Biochemist: The target is the bacterial divalent-cation tolerance protein CutA: MSGIVTVYATFAGRAEAERIGRQMVEERLAACVNILGDAHSIYRWQGQIETATETAALFKTAADRAEPLTARIITLHSYDYPAVTVWPISTSTPSYEAWVLEQCR

The starting binder is: VSLDEEYLEVLEKLERNREKFKRDLKTFFRIFDSFRDEEEAEYAFRDMLRTYKERQAAYLRKLEEVARRLAAQQ

Computed backbone of the complex, before any changes:
């Protein structure tokens, strides 16, 4: 396993994803964020299948920064119970891993 | 959505924001040692408080607006 992770989150819209993404980079809780664009979400809610358009984003960070990054995204998020998940990175190039770790210092 | 329903919906949002803030505080204390230093932790705490206050103020303004519209109906 590498020393870096991806944190995945979806947001109500692009403006929110950009605002929170910028803030996490500025705070050095993430090295970068890739804002992927629209996700068409399909999910069960209160017994009904619902859909929504959301903005998906991938944050890269140090493994030991994942917990405060997740907590900060959740605090800033417009949803009461946002979906934020941590994805381990099995391998990465050594230069990319080093760059990510340096940005999160 | 009737005006009465809108008023109750805003009250519910105020309560949900309060409950979320309590959850965020519990998380903050649980992860306190994961912050890089005291400065990072203080910033995170202050920004969490700012976020709560801004949302609460926005909901309170909306509640006052709906209340004025309800009074105007009578």
């Amino acid at each position: 396993m590498s020393g870096i992770v991806t944190v995945y989150a979806t947001f109500a819209g692009r403006a929110e994803a950009e605002r929170i993404g910028r803030q996490m980079v500025e705070e050095r809780l993430a090295a970068c964020v890739n804002i992927l664009g629209d996700a068409h979400s399909i999910y069960r809610w209160q017994g009904q299948i619902e859909t929504a358009t959301e903005t998906a984003a991938l944050f890269k960070t140090a493994a030991d920064r994942a917990e405060p990054l997740t907590a900060r995204i959740i605090t800033l998020h417009s949803y009461d119970y946002p979906a934020v998940t941590v994805w381990p990175i099995s391998t990465s190039t050594p230069s990319y891993e080093a760059w990510v770790l340096e940005q999160c210092r | 959505v009737s005006l009465d329903e809108e008023y109750l919906e805003v009250l519910e949002k105020l309560e949900r924001n309060r409950e979320k803030f309590k959850r965020d505080l519990k998380t903050f204390f649980r992860i306190f040692d994961s912050f890089r230093d005291e400065e990072e932790a203080e910033y995170a705490f202050r920004d969490m408080l700012r976020t709560y206050k801004e949302r609460q103020a926005a909901y309170l303004r909306k509640l006052e607006e709906v209340a004025r519209r309800l009074a105007a109906q009578q």

Structural biologist: Every structure and binding outcome here is predicted from modelled interfaces, not measured.

Biochemist: Suppose someone swaps in R23I, R36Y and M48N. Is that a predicted upgrade?

Structural biologist: No, a large downgrade, with no reliable placement. In the parent sequence, binder Arg23 hydrogen-bonds to target Tyr81 and the Asp80 backbone, loop residue Arg36 bonds to target Cys104's backbone, and Met48 rests on target Thr75. Any of the swaps could be responsible.

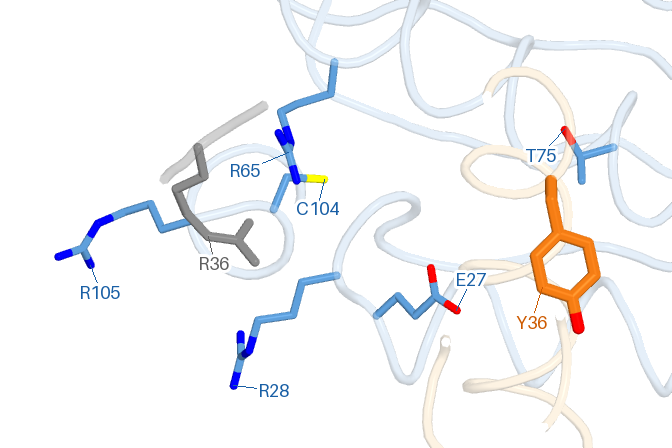
R36Y overlaid on the parent's pose near target Arg65, Cys104 and Arg105, with the old side chain gray, the new orange and the target blue. Each close-up shows one of several predicted models, with close polar atoms joined by dashes; the text goes by what most predictions agree on, which may be fewer bonds.

Biochemist: Are K20R and R55P expected to increase affinity?

Structural biologist: No, a steep decrease is expected, and the pose is uncertain. Binder Lys20, in the first helix, and Arg55, in the second, normally donate hydrogen bonds to the target backbone between Ile74 and His77. Proline cannot do that and may kink its helix.

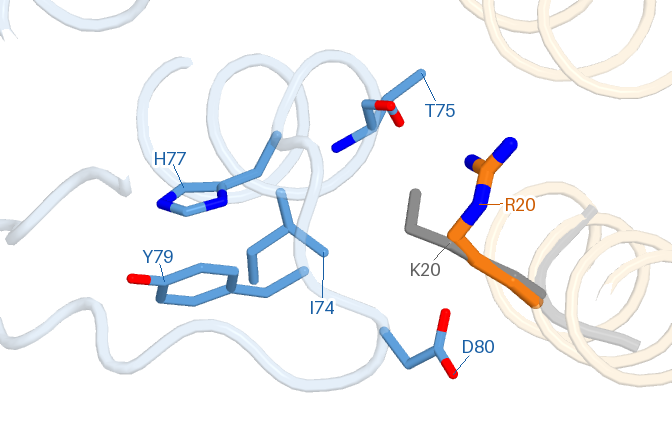
K20R overlaid on the parent's pose near target Ile74, Thr75 and Asp80.

Biochemist: Does I31A with D47N improve on the parent sequence?

Structural biologist: No, it's a big predicted step backward, without a dependable pose. Binder Ile31 lies against target Glu67 and Pro68, while Asp47 salt-bridges target Arg72. Alanine offers less packing surface and asparagine no charge, so either could matter.

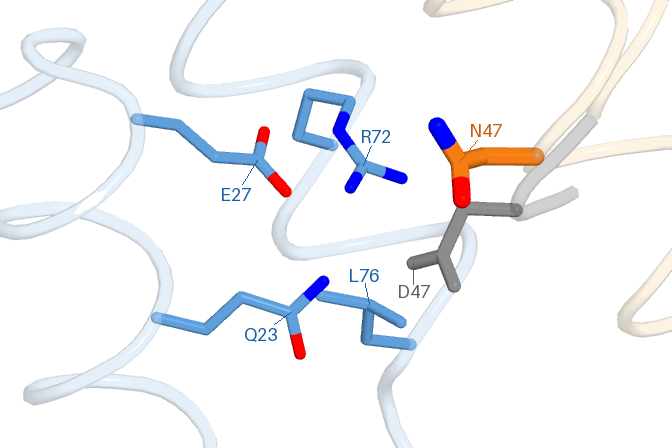
D47N near target Gln23, Glu27 and Arg72.

Biochemist: Would D24T, R36H and R55T be an upgrade?

Structural biologist: No, a large predicted downgrade. Binder Thr24 only grazes target Thr75, where aspartate sat snugly. Binder His36 lies against target Arg65 and Arg105 but lacks the bond to Cys104. Binder Thr55 loses steady contact, probably being too short to reach the target backbone.

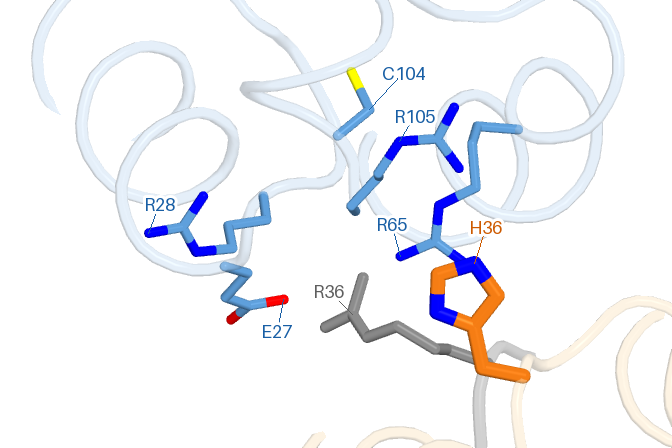
R36H near target Arg65, Cys104 and Arg105.

Biochemist: Should we expect higher affinity from R30W, Y43R and R55H?

Structural biologist: No, much lower affinity is expected, and no convincing complex emerges. Tryptophan cannot keep binder Arg30's salt bridge to target Glu67, and histidine shortens binder position 55. Binder Tyr43 leans on target Glu27, but arginine's effect there cannot be separated out.

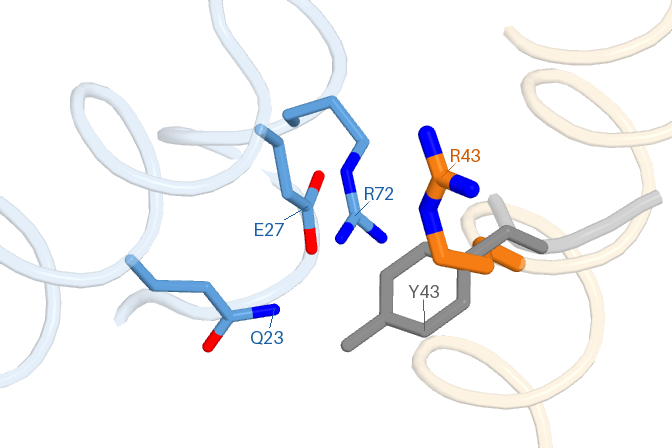
Y43R near target Gln23, Glu27 and Arg72.

Biochemist: Is the F35M, E40M, R55Q variant an improvement?

Structural biologist: No, a major predicted setback, with its placement unresolved. It gives up binder Phe35's ring against target Pro68, binder Glu40's salt bridge with target Arg65, and binder Arg55 again.

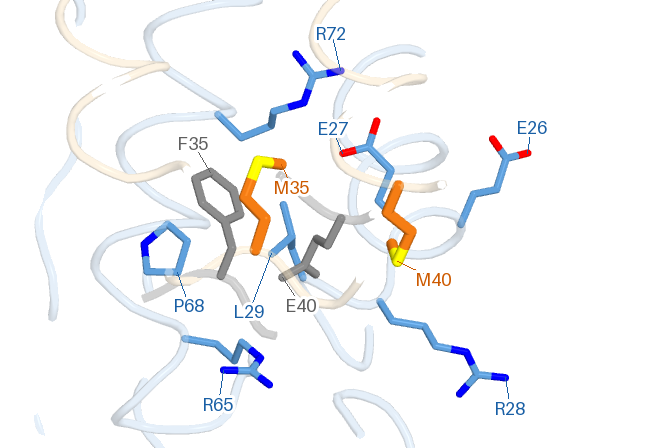
E40M and F35M near target Arg65, Pro68 and Arg72.

Biochemist: Suppose we take K20N, R23A and A44F. An upgrade?

Structural biologist: No, a severe predicted downgrade, with no trustworthy pose. Shortening binder Lys20 and Arg23 plausibly costs their hydrogen bonds along the target's Ile74 to Tyr81 stretch. Phenylalanine might also crowd target Arg72, which binder Ala44 already touches.

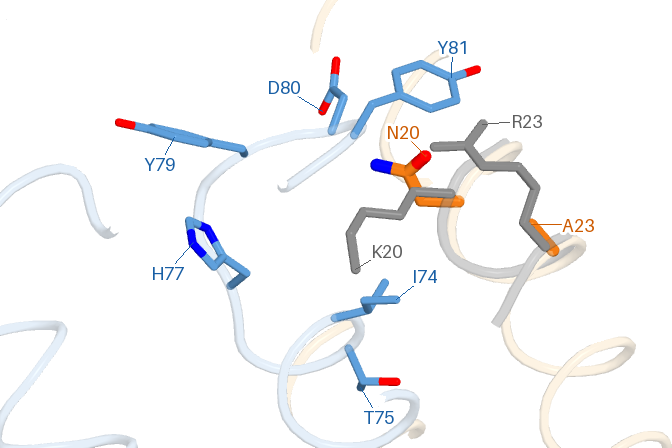
K20N and R23A overlaid on the parent's pose near target Ile74, Asp80 and Tyr81.

Biochemist: Are S34L, Y43K and A58R expected to raise affinity?

Structural biologist: Yes, an increase is expected, making this the parent sequence. Binder Leu34 trades serine's hydrogen bond to target Glu67 for packing against it, and still covers Pro68. Binder Lys43 adds a salt bridge with target Glu27, despite target Arg72's positive charge nearby. Binder Arg58 makes no lasting contact, while Arg55 exchanges some backbone bonds for a salt bridge with target Asp80. No single swap can claim the gain.

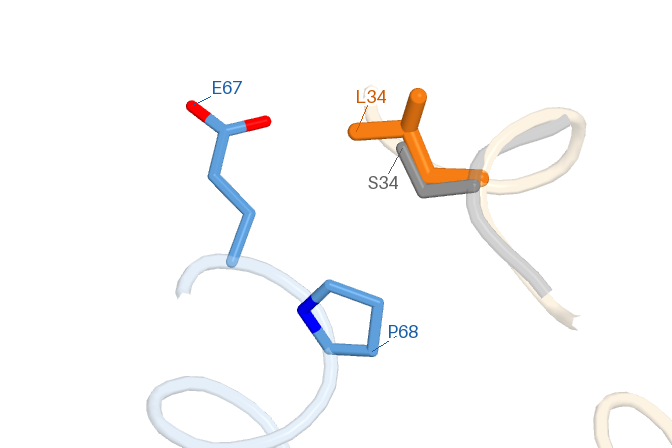
S34L beside target Glu67 and Pro68.

Biochemist: Do E9Y, K20R and I31N improve on that?

Structural biologist: No, they're a long predicted step backward, leaving the pose in doubt. Binder position 9 has no steady target contact, so suspicion falls on losing binder Lys20's fit at the target backbone or binder Ile31's packing on target Glu67.

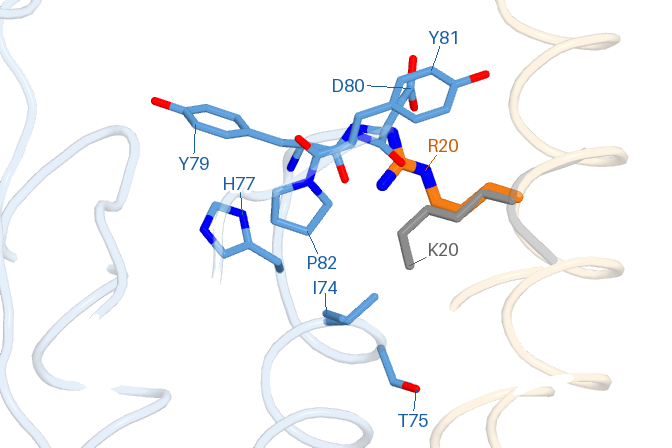
K20R overlaid on the parent's pose near target Ile74, Thr75 and Asp80.

Biochemist: Would swapping in D24L, I31N and K53E be an upgrade?

Structural biologist: No, a predicted downgrade. Binder Leu24 settles against target Ile74 and Thr75, which aspartate only brushed, and position 53 stays out of contact. But binder Asn31 hardly reaches target Glu67, and the neighbouring binder contacts, Arg30 to target Glu67 and Phe35 to target Pro68, disappear. Isoleucine may brace that patch.

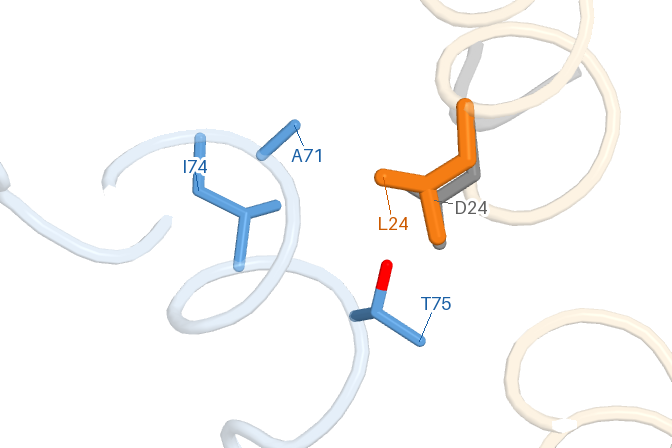
D24L near target Ala71, Ile74 and Thr75.

Biochemist: Is an affinity increase expected from K20R with F29R?

Structural biologist: No, a large decrease is expected, with no credible placement. Binder position 29 has no stable target contact, and every variant with K20R has fared badly. Perhaps arginine's broad, flat tip cannot fit the backbone carbonyls as lysine's compact amine does.

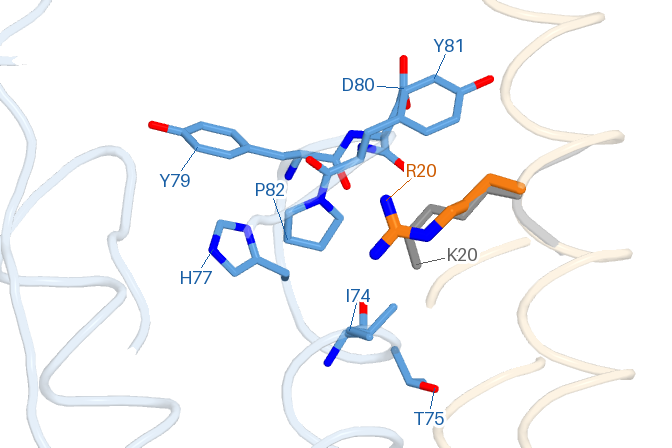
K20R overlaid on the parent's pose near target Ile74, His77 and Tyr79.

Biochemist: Is K43V with D47H an improvement?

Structural biologist: No, a big step backward in the predictions. Binder Val43 loses the salt bridge to target Glu27. Binder His47 still touches target Arg72 but forfeits that salt bridge and the hydrogen bond to target Gln23. This patch seems to want complementary charges.

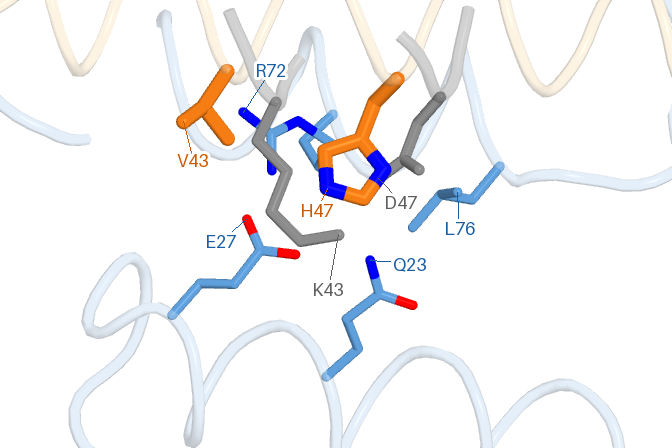
D47H and K43V near target Gln23, Glu27 and Arg72.

Biochemist: Suppose someone combines E9Y, D24L and F29R. An upgrade?

Structural biologist: Yes, a predicted upgrade, and the new parent sequence. Binder Leu24 again nestles against target Ile74 and Thr75, a sensible home for a nonpolar side chain, now with binder Ile31 intact. Binder Tyr9 and Arg29 make no steady contact, though they could act indirectly. Binder Lys13 gains a salt bridge to target Asp80, and Lys20 bonds to the target backbone at His77 and Tyr79, while Arg23 loses its bond to target Tyr81.

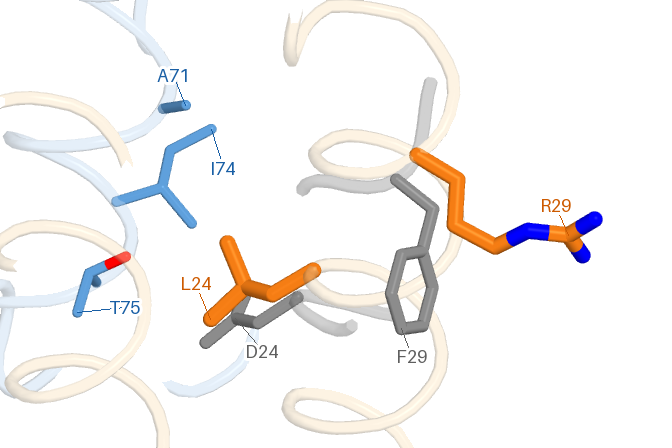
D24L and F29R, with target Ala71, Ile74 and Thr75.

Biochemist: Are K20Y, D47H and M48R expected to increase affinity?

Structural biologist: No, a sharp drop is expected, and the pose is unreliable. The binder surrenders Lys20's backbone-binding amine and Asp47's charge pairing with target Arg72. It also puts a charge at position 48, where methionine skims target Thr75.

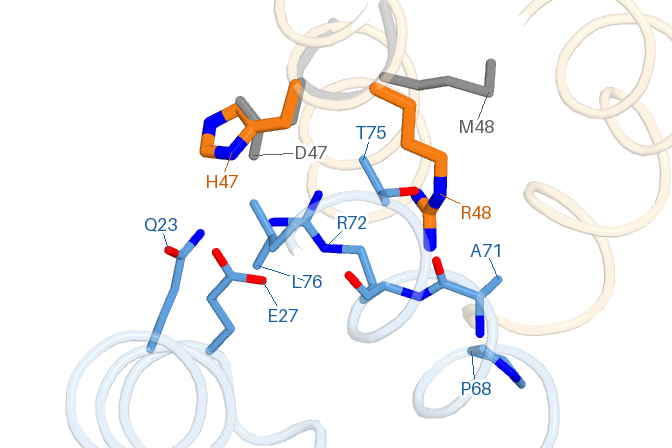
D47H and M48R overlaid on the parent's pose near target Arg72, Thr75 and Leu76.

Biochemist: Does the R16Q, L24T, M48F variant improve on the parent sequence?

Structural biologist: No, it's a major predicted step back, with no settled pose. Glutamine cannot keep binder Arg16's salt bridge to target Asp80, threonine offers target Ile74 and Thr75 less than leucine, and phenylalanine may be too bulky beside that same Thr75.

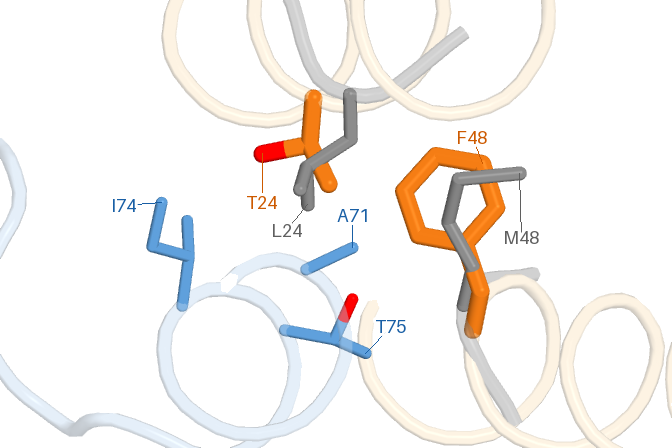
L24T and M48F near target Ala71, Ile74 and Thr75.

Biochemist: Would E40Q with R55T be an upgrade?

Structural biologist: No, a predicted downgrade. Binder Gln40 finds target Leu29 and the Glu27 backbone but loses the salt bridge to Arg65. Binder Thr55 drops arginine's bonds to the target backbone at Leu76 and His77. The new contacts apparently don't compensate.

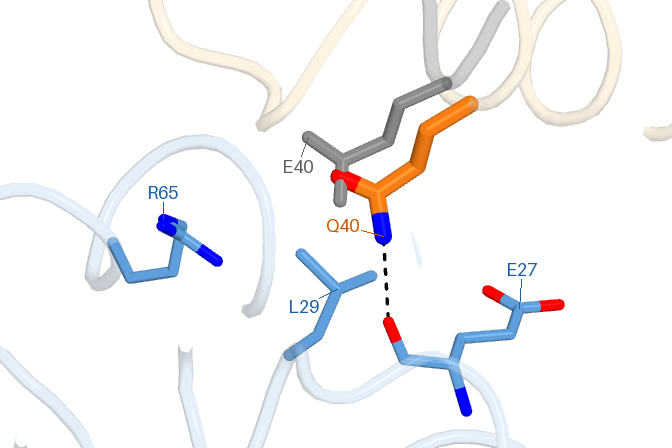
E40Q near target Glu27, Leu29 and Arg65.

Biochemist: Are F32R and M48I expected to strengthen binding?

Structural biologist: Yes, stronger binding is expected, and both carry forward. Binder Ile48 packs against target Thr75, which methionine only skimmed, and binder Phe35 gains contact with target Arg72. A compact, branched side chain may suit threonine's methyl group. Binder position 32 stays off the interface, though an indirect contribution remains possible.

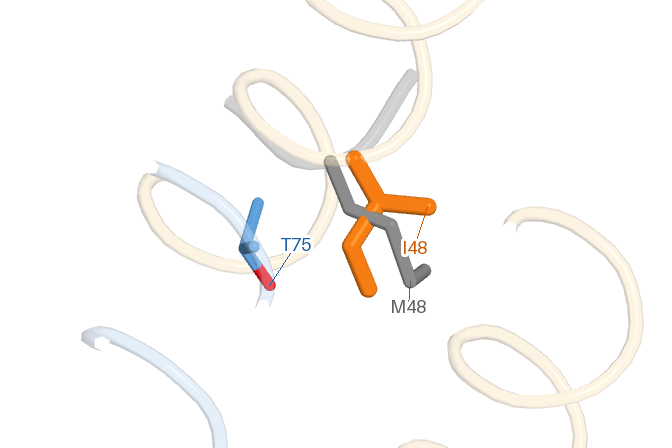
M48I beside target Thr75.

Biochemist: Is L24V with D47S and R55M an improvement?

Structural biologist: No, a large predicted step backward, with no dependable placement. On the binder, valine has less reach toward target Ile74 and Thr75, serine cannot salt-bridge target Arg72, and methionine lacks arginine's hydrogen-bond donors.

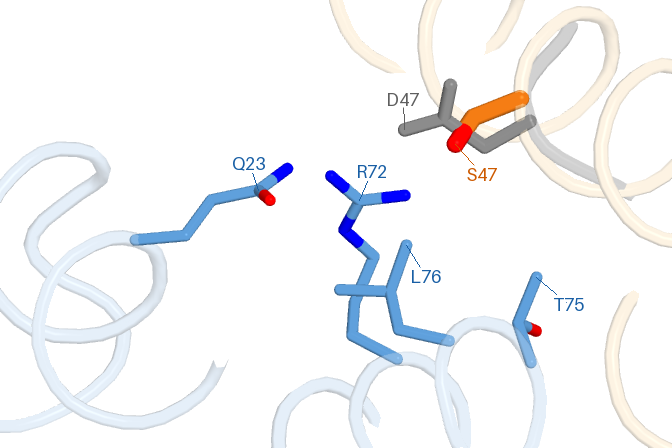
D47S overlaid on the parent's pose near target Gln23, Arg72 and Leu76.

Biochemist: Suppose we swap in F35S and K43F. An upgrade?

Structural biologist: No, a large predicted downgrade, and the pose is doubtful. Serine removes binder Phe35's ring from target Pro68 and Arg72, while phenylalanine removes binder Lys43's positive charge beside target Glu27. Either loss could explain it.

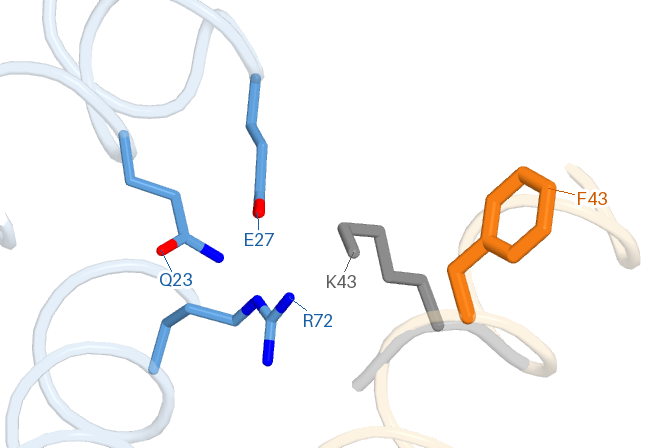
K43F near target Gln23, Glu27 and Arg72.

Biochemist: Which design comes out best overall?

Structural biologist: The one carrying E9Y, D24L, F29R, F32R, S34L, Y43K, M48I and A58R. It is predicted to bind far better than the start, with a confidently modelled interface: VSLDEEYLYVLEKLERNREKFKRLLKTFRRIRDLFRDEEEAEKAFRDILRTYKERQARYLRKLEEVARRLAAQQ

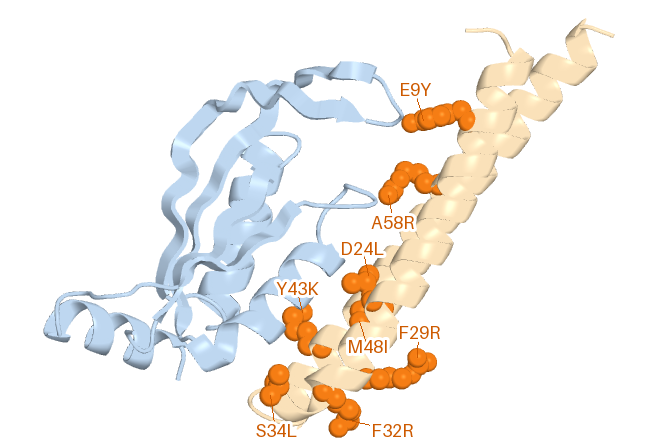
The final complex, with the target pale blue, the binder pale orange and the changed side chains as orange spheres.

Biochemist: So what does this target want from a binder?

Structural biologist: The predictions favor positive side chains around target Asp80 and the backbone from Ile74 onward: binder Lys13, Arg16, Lys20, Arg23 and Arg55. They favor nonpolar packing, with binder Leu24 and Ile48 at target Thr75, and binder Ile31, Leu34 and Phe35 around target Glu67 and Pro68. Complementary charges surround that packing: binder Arg30, Glu40, Lys43 and Asp47 face target Glu67, Arg65, Glu27 and Arg72, respectively. Binder Arg36 adds bonds to the target backbone.

The predictions argue against replacing binder Lys20, even with arginine, neutralizing Asp47 or Glu40, giving up Arg55, or putting small or polar residues at binder positions 24, 31 and 35. Since the swaps always come in groups, each of these preferences is an inference.